The target was a NadR/Ttd14 AAA domain-containing protein from Mesorhizobium, possibly just one domain of it. Its site was a largely helical surface with a loop at one edge, mixing aromatic and aliphatic side chains with a few charged ones.

Target sequence: MSGDRENRKVKILICGAFSAGKTETVLATKTLLETNGHKVSLVEEVARKAPFALNKSQDFETTSWLYCQQICSEIEASKDGAAITICDRGIPDIFSHFLDTMEKASKPGPFLDALFPALKQWCSTYGKVFFCPVDHGIPVQVDSLRVADPAYRLKMENHSLEALEMLDVQYVGLSFEKEHRANAIYQSIANL

The starting design was a minibinder of 63 residues: MSKYEKIFEKMKKEYDIEDVFKYFIEVMEEAGEDATDEELEIIKRMAEYIAEMIMRRKGYFLN

Folding the sequences together gives this model.
């Protein structure tokens, strides 16, 4: 990290669609950084805290709620003095699920006219963004009797990439080989 | 306290959630990348309030 007065801190985002191995990547990256003497703060996925179903109908109000909760979590994490904050999903992931909802023909409401610029603006607070690609050759169990629909997995990954593009977010694509991801992230952060 | 906090507290009493949210966006744009710790705190409080009001509108109990 280059040294200047305030930018010894960095907030990174690890994003990607369902089943991309993000949690494993986040934990491995945190461990590697801590082993090398860095203090790390972790922002966990806010969707797990929602008291309502998120996977099928992420309307405008739900997206606004997720956005507000994400901002709160990221600001709270900034208070703990860690030089590095890792966000396990973030604004692009929230927006990607809203895109799936919009594809079903609903027009954006008044909040979306204001919300989209705010989503884009908040993305500038991520110092580095890493995308975890999905390995579509590996099925994912949804319960003991079923696997996730491959077409849906591909569609949601495409929405994740679309969200990054619409929000004008620069990102580093990570390897499908999960064991290589933490070191790639570490080297990328070291060059900031 | 900052002007943002004064206006926010007035808006909570007099305005609906859509207007508060619009103001929240304006605050974020004005504070920008160099938001102070005080500005970040008011942004967080505004976001908390908006999230709570969304939950109430959807009919969920928060406490």
């Amino acid at each position: 990290m280059s040294g200047d007065r305030e930018n010894r801190k960095v907030k990174i985002l690890i994003c990607g669609a369902f089943s991309a191995g993000k949690t494993e990547t986040v934990l491995a990256t945190k461990t590697l950084l801590e082993t090398n003497g860095h203090k790390v703060s972790l922002v966990e996925e806010v969707a797990r805290k929602a008291p309502f179903a998120l996977n099928k109908s992420q309307d405008f109000e739900t997206t606004s709620w997720l956005y507000c909760q994400q901002i709160c979590s990221e600001i709270e994490a900034s208070k703990d003095g860690a030089a590095i904050t890792i966000c396990d999903r973030g604004i692009p992931d929230i927006f990607s699920h809203f895109l799936d909802t919009m594809e079903k023909a609903s027009k954006p409401g008044p909040f979306l006219d204001a919300l989209f610029p705010a989503l884009k603006q908040w993305c500038s607070t991520y110092g580095k963004v890493f995308f975890c690609p999905v390995d579509h050759g590996i099925p994912v169990q949804v319960d003991s009797l079923r696997v996730a629909d491959p077409a849906y997995r591909l569609k949601m990954e495409n929405h994740s990439l679309e969200a990054l593009e619409m929000l004008d977010v620069q990102y580093v694509g990570l390897s499908f080989e999960k064991e290589h991801r933490a070191n790639a992230i570490y080297q990328s952060i070291a060059n900031l | 306290m900052s002007k943002y906090e004064k206006i926010f507290e007035k808006m909570k009493k007099e305005y609906d959630i859509e207007d508060v949210f619009k103001y929240f966006i304006e605050v974020m744009e004005e504070a920008g990348e160099d938001a102070t710790d005080e500005e970040l705190e008011i942004i967080k409080r505004m976001a908390e309030y908006i999230a709570e009001m969304i939950m109430r509108r959807k009919g969920y109990f928060l406490n």

The binder's helix 2 lay against target residues such as F111 and W122, while its helix 3 ran from the target's K79 past C68 to P51. All structures and binding effects described here came from computation, with nothing measured in a laboratory.

## Trial 1: F24Y/L40S

The pair F24Y/L40S was predicted to bind worse than the start and was dropped. On helix 2, tyrosine kept the phenylalanine's contact with target Y67, added a hydrogen bond to it and reached I71. On helix 3, leucine had rested against target I75, which serine hardly reached. Either added hydroxyl may have been costly in these nonpolar surroundings.

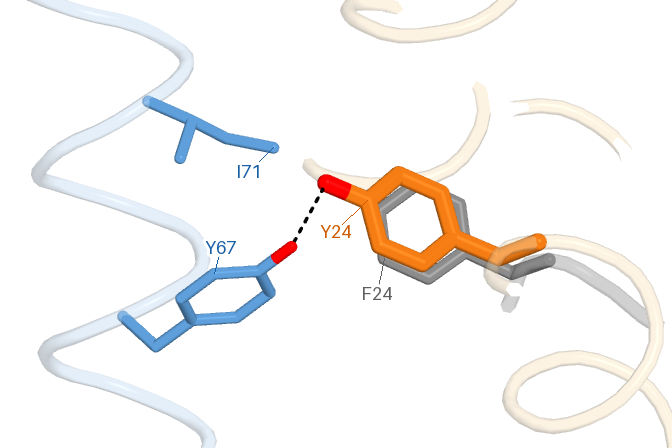
F24Y is shown with target Y67 and I71, the old side chain in gray, the new in orange and the target's residues in blue. Here and below, any dashes link polar atoms that lie close in one sampled model; the text goes by what most predictions agree on, which may be fewer bonds.

## Trial 2: I17V

I17V left predicted binding about the same, so the starting design stayed. Neither side chain at this helix 2 position held a steady contact with the target, so removing a methylene group presumably mattered little.

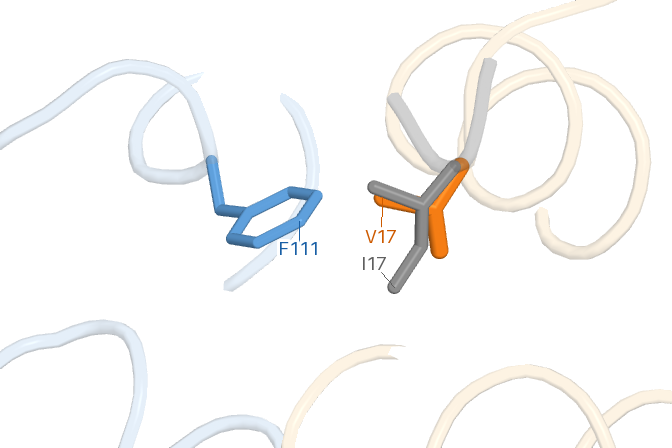
I17V is shown with target F111.

## Trial 3: A47F

A47F came out behind in the prediction and was discarded. The alanine on helix 3 had sat against target C68, and phenylalanine reached I71 as well. But binder F24 lost target Y67, and binder E48 lost target C72, suggesting that the ring was too bulky for the helices to settle closely.

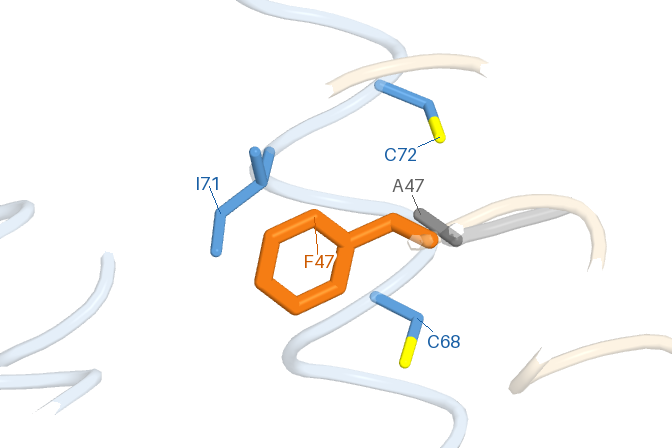
A47F is shown with target C68, I71 and C72.

## Trial 4: K22F/M28V

With K22F/M28V, both on helix 2, the binder was predicted to bind better, and it became the best design so far. Lysine had made no lasting contact, whereas phenylalanine lay against target F111 and A114, a nonpolar patch suited to a ring. Valine gave up methionine's backbone hydrogen bond to target Q121 and most of its contact with W122. Elsewhere, binder F21 and F24 gained target C68. The new ring was a plausible source of the gain, although neither mutation was tried alone.

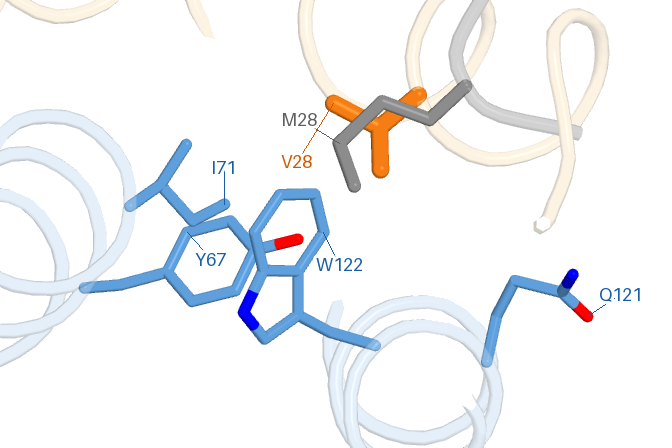
M28V is shown with target Y67, I71, Q121 and W122.

## Trial 5: I17M

I17M was computed to be neutral and was not kept. Isoleucine had grazed target F60, and methionine grazed E61 instead. Some neighboring contacts shifted, but a longer side chain seemed to offer little at this peripheral position.

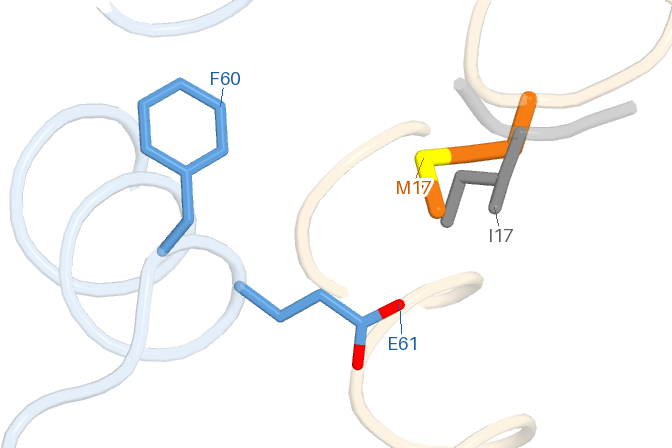
I17M is shown with target F60 and E61.

## Trial 6: E18D/F22Y/F24D

The helix 2 triple E18D/F22Y/F24D was predicted to bind far more weakly and was set aside. The shorter D18 lost target F60. Y22 only brushed target P110 and A114, where phenylalanine had covered F111 and A114. D24 replaced a ring lying against target Y67 and C68 with a charge that scarcely reached Y67, and binder F21 lost contacts too. This broad loss of hydrophobic packing probably explained the drop, though no single mutation could be blamed.

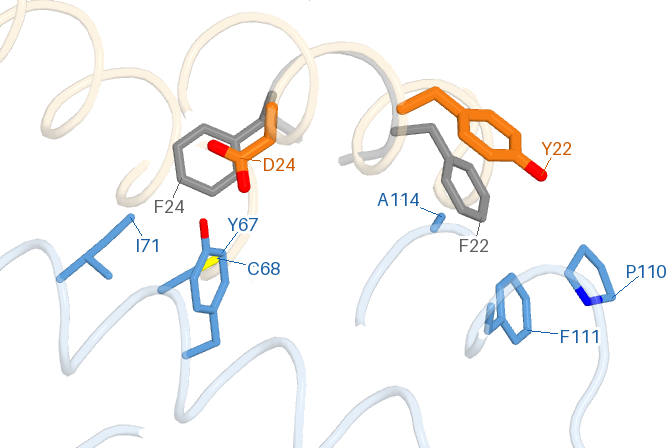
F24D and F22Y are shown with target Y67, C68, I71, P110, F111 and A114.

## Trial 7: I43E/K44Q/Y60I

I43E/K44Q/Y60I came out level in the prediction, leaving the best design so far in place. On helix 3, E43 lost most of isoleucine's contact with target I75. Lysine 44 had formed a salt bridge with target E76 while sitting near the like-charged K79, and glutamine hydrogen-bonded to both. In the binder's tail, I60 still lay against target P51 and F52 but lacked tyrosine's hydrogen bond to the P51 backbone. Gains and losses may have cancelled.

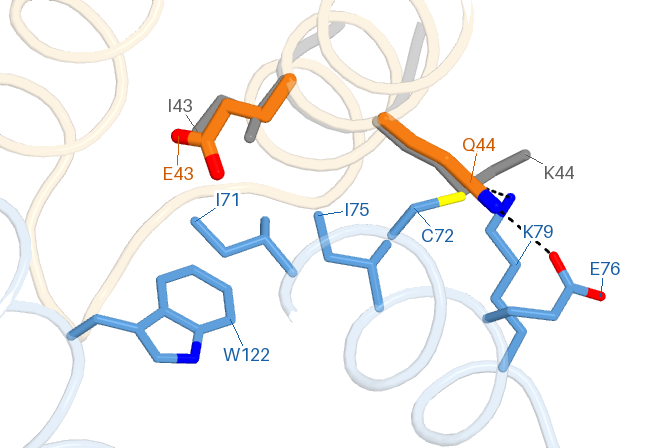
K44Q and I43E are shown with target I71, C72, I75, E76, K79 and W122.

## Trial 8: A47G

A47G was computed to be favorable and was carried forward. Alanine had pressed on target C68, whereas glycine only skimmed C68 and C72. Binder I17 gained target F60, but other helix 2 contacts disappeared, so the contacts alone did not explain the result. Glycine usually destabilizes a helix, yet its advantage here, together with the setback from phenylalanine, suggested a spot with very little room.

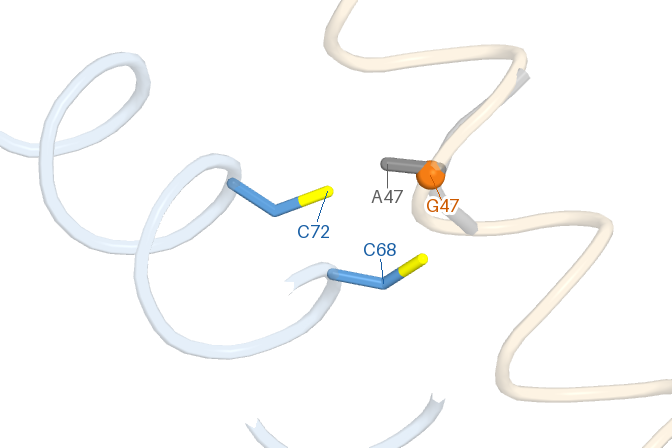
A47G is shown with target C68 and C72.

## Trial 9: I25L/E33G/M55L

I25L/E33G/M55L came out ahead in the prediction, and all three mutations were kept. On helix 2, L25 retained target A114 and L115 and added A118. On helix 3, L55 retained target P51 and F52 and added W65. In the loop between the helices, glutamate had leaned on target S124, which glycine hardly met. The leucines may have fitted their nonpolar patches better, and glycine may have eased the turn, but their contributions could not be separated.

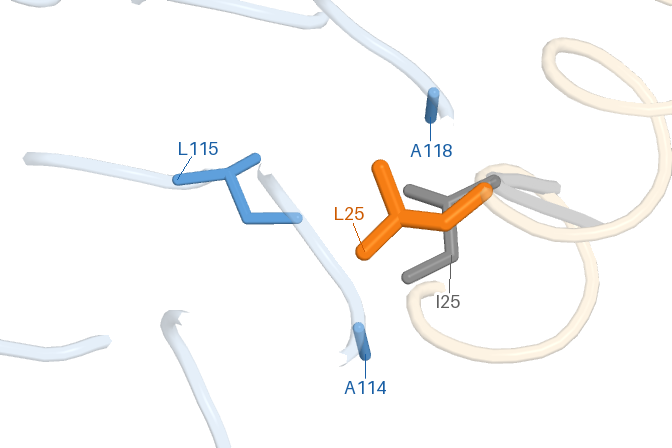
I25L is shown with target A114, L115 and A118.

## Trial 10: F21V

F21V made no clear difference to predicted binding and was not adopted. Phenylalanine had spanned target F60, S64, C68 and F111, while valine kept only F60. Binder F24 and L25 both picked up target Y67, so repacking along helix 2 may have compensated for the missing ring.

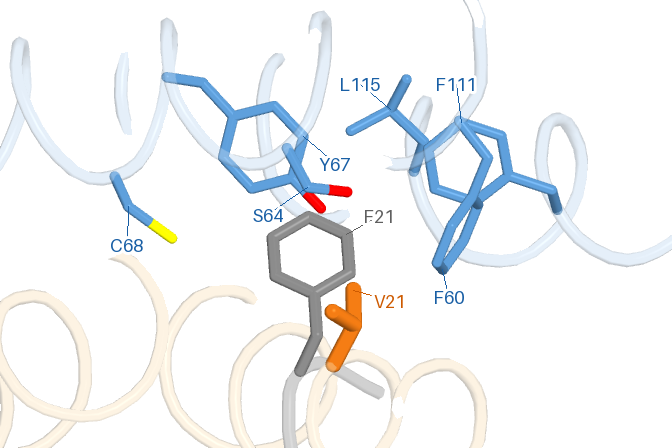
F21V is shown with target F60, S64, Y67, C68, F111 and L115.

## Trial 11: F22M/K44L/F61L

F22M/K44L/F61L was predicted to bind about as well as the best design so far, which stayed. Methionine covered target F111 and A114 as phenylalanine had. L44 kept lysine's packing against target C72, I75 and E76, shedding both the salt bridge and the repulsion from K79, perhaps an even trade. Binder loop position 61 made no steady contact before or after.

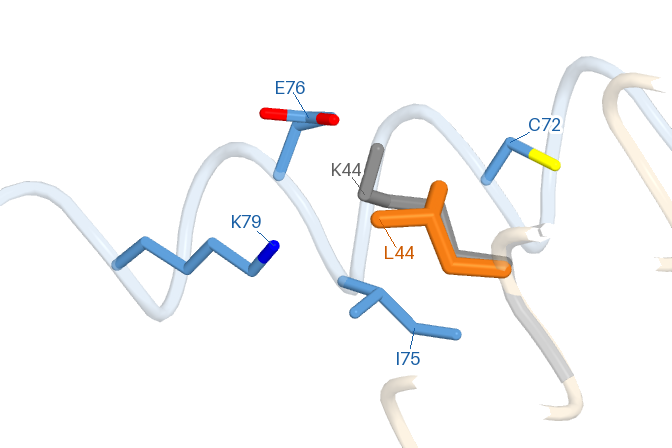
K44L is shown with target C72, I75, E76 and K79.

## Trial 12: E29R/L40A

For E29R/L40A, the prediction was essentially unchanged, and neither mutation was kept. On helix 2, arginine lay against target P117 and A118 just as glutamate had, suggesting that charge mattered little there. A40 lost leucine's contact with target W122 and nearly all of that with I75, so this packing appeared dispensable.

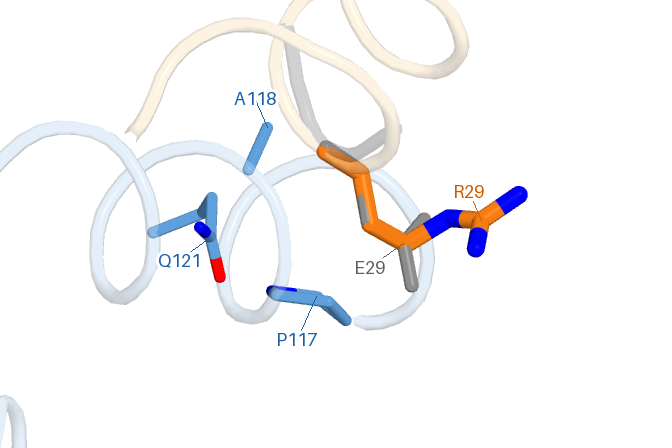
E29R is shown with target P117, A118 and Q121.

## Trial 13: F21E/V28F/K44R

F21E/V28F/K44R was computed to be strongly unfavorable and was rejected. E21 lost all of the ring's contacts, with target F60, S64, C68 and F111. Valine 28 had nestled among target I71, A118 and W122, but the larger phenylalanine kept only W122. Arginine reproduced lysine's contacts, including the salt bridge to target E76. A charge facing a nonpolar surface and excess bulk at position 28 were the likelier causes, though neither was isolated.

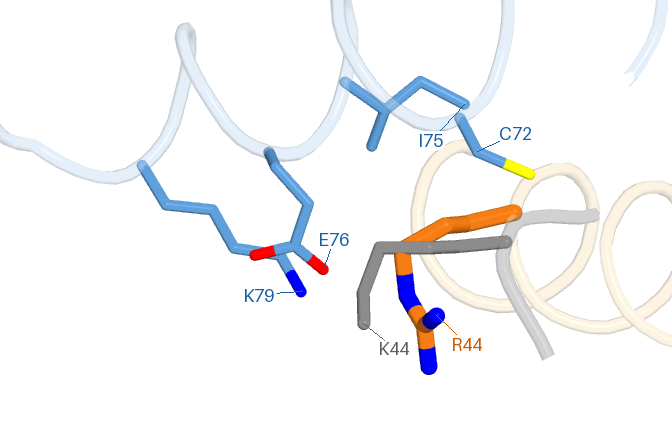
K44R is shown with target C72, I75, E76 and K79.

## Trial 14: E29D/L40M

The prediction put E29D/L40M on a par with the best design so far, which was retained. Aspartate kept glutamate's contacts with target P117 and A118, and methionine kept leucine's with target I75 and W122. Similar chemistry apparently did the same job.

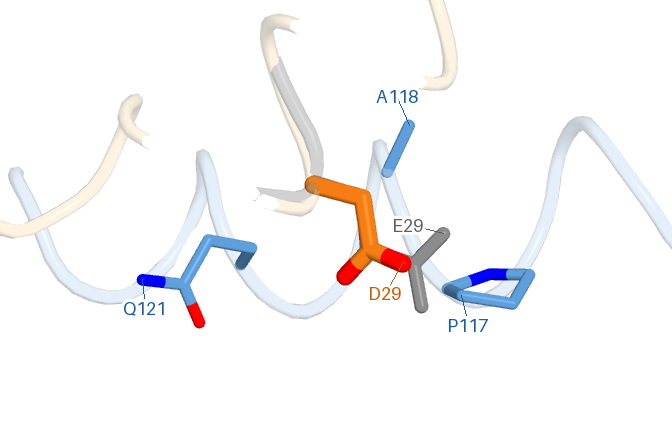
E29D is shown with target P117, A118 and Q121.

## Trial 15: E29D/E41R/I54V

E29D/E41R/I54V came out roughly even in the prediction and was not carried forward. D29 again preserved its contacts. On helix 3, R41 lost glutamate's salt bridge to target K79, and V54 kept target E61 but lost isoleucine's reach to S64 and W65. The contacts did not explain why these losses cost so little.

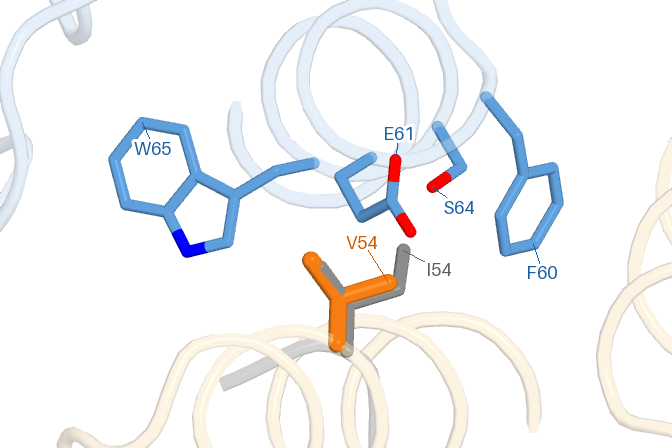
I54V is shown with target F60, E61, S64 and W65.

## What the predictions favored

The overall best design came from trial 9. It carried K22F/I25L/M28V/E33G/A47G/M55L and was predicted to bind far more tightly than the start, with a confidently modelled interface.

Final sequence: MSKYEKIFEKMKKEYDIEDVFFYFLEVVEEAGGDATDEELEIIKRMGEYIAEMILRRKGYFLN

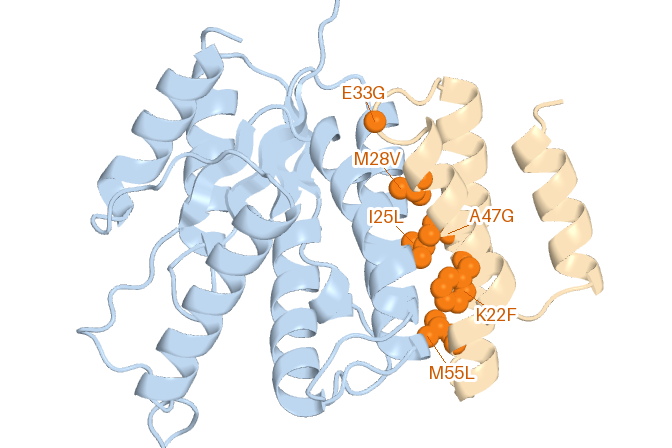
The whole final complex is shown with the target in pale blue, the binder in pale orange and the side chains that differ from the start as orange spheres.

The predictions favored a hydrophobic face on the binder's helix 2. Phenylalanine or methionine at 22 covered target F111 and A114, phenylalanine at 24 met C68 and I71, leucine at 25 met A114, L115 and A118, and a compact valine at 28 sat by W122. Binder position 21 accepted phenylalanine or valine. On helix 3, the clearest preference was for minimal size at 47, opposite target C68, while leucine at 55 covered target P51, F52 and W65.

Binder positions 17 and 29 were permissive, and the salt bridges from 41 and 44 could each be lost in the combinations tried. The predictions argued against bulk at 47 and, from combined mutations only, against acidic residues at 21 or 24, tyrosine at 22 or 24, and a large ring at 28. Above all, they favored nonpolar side chains sized to the room this target offered.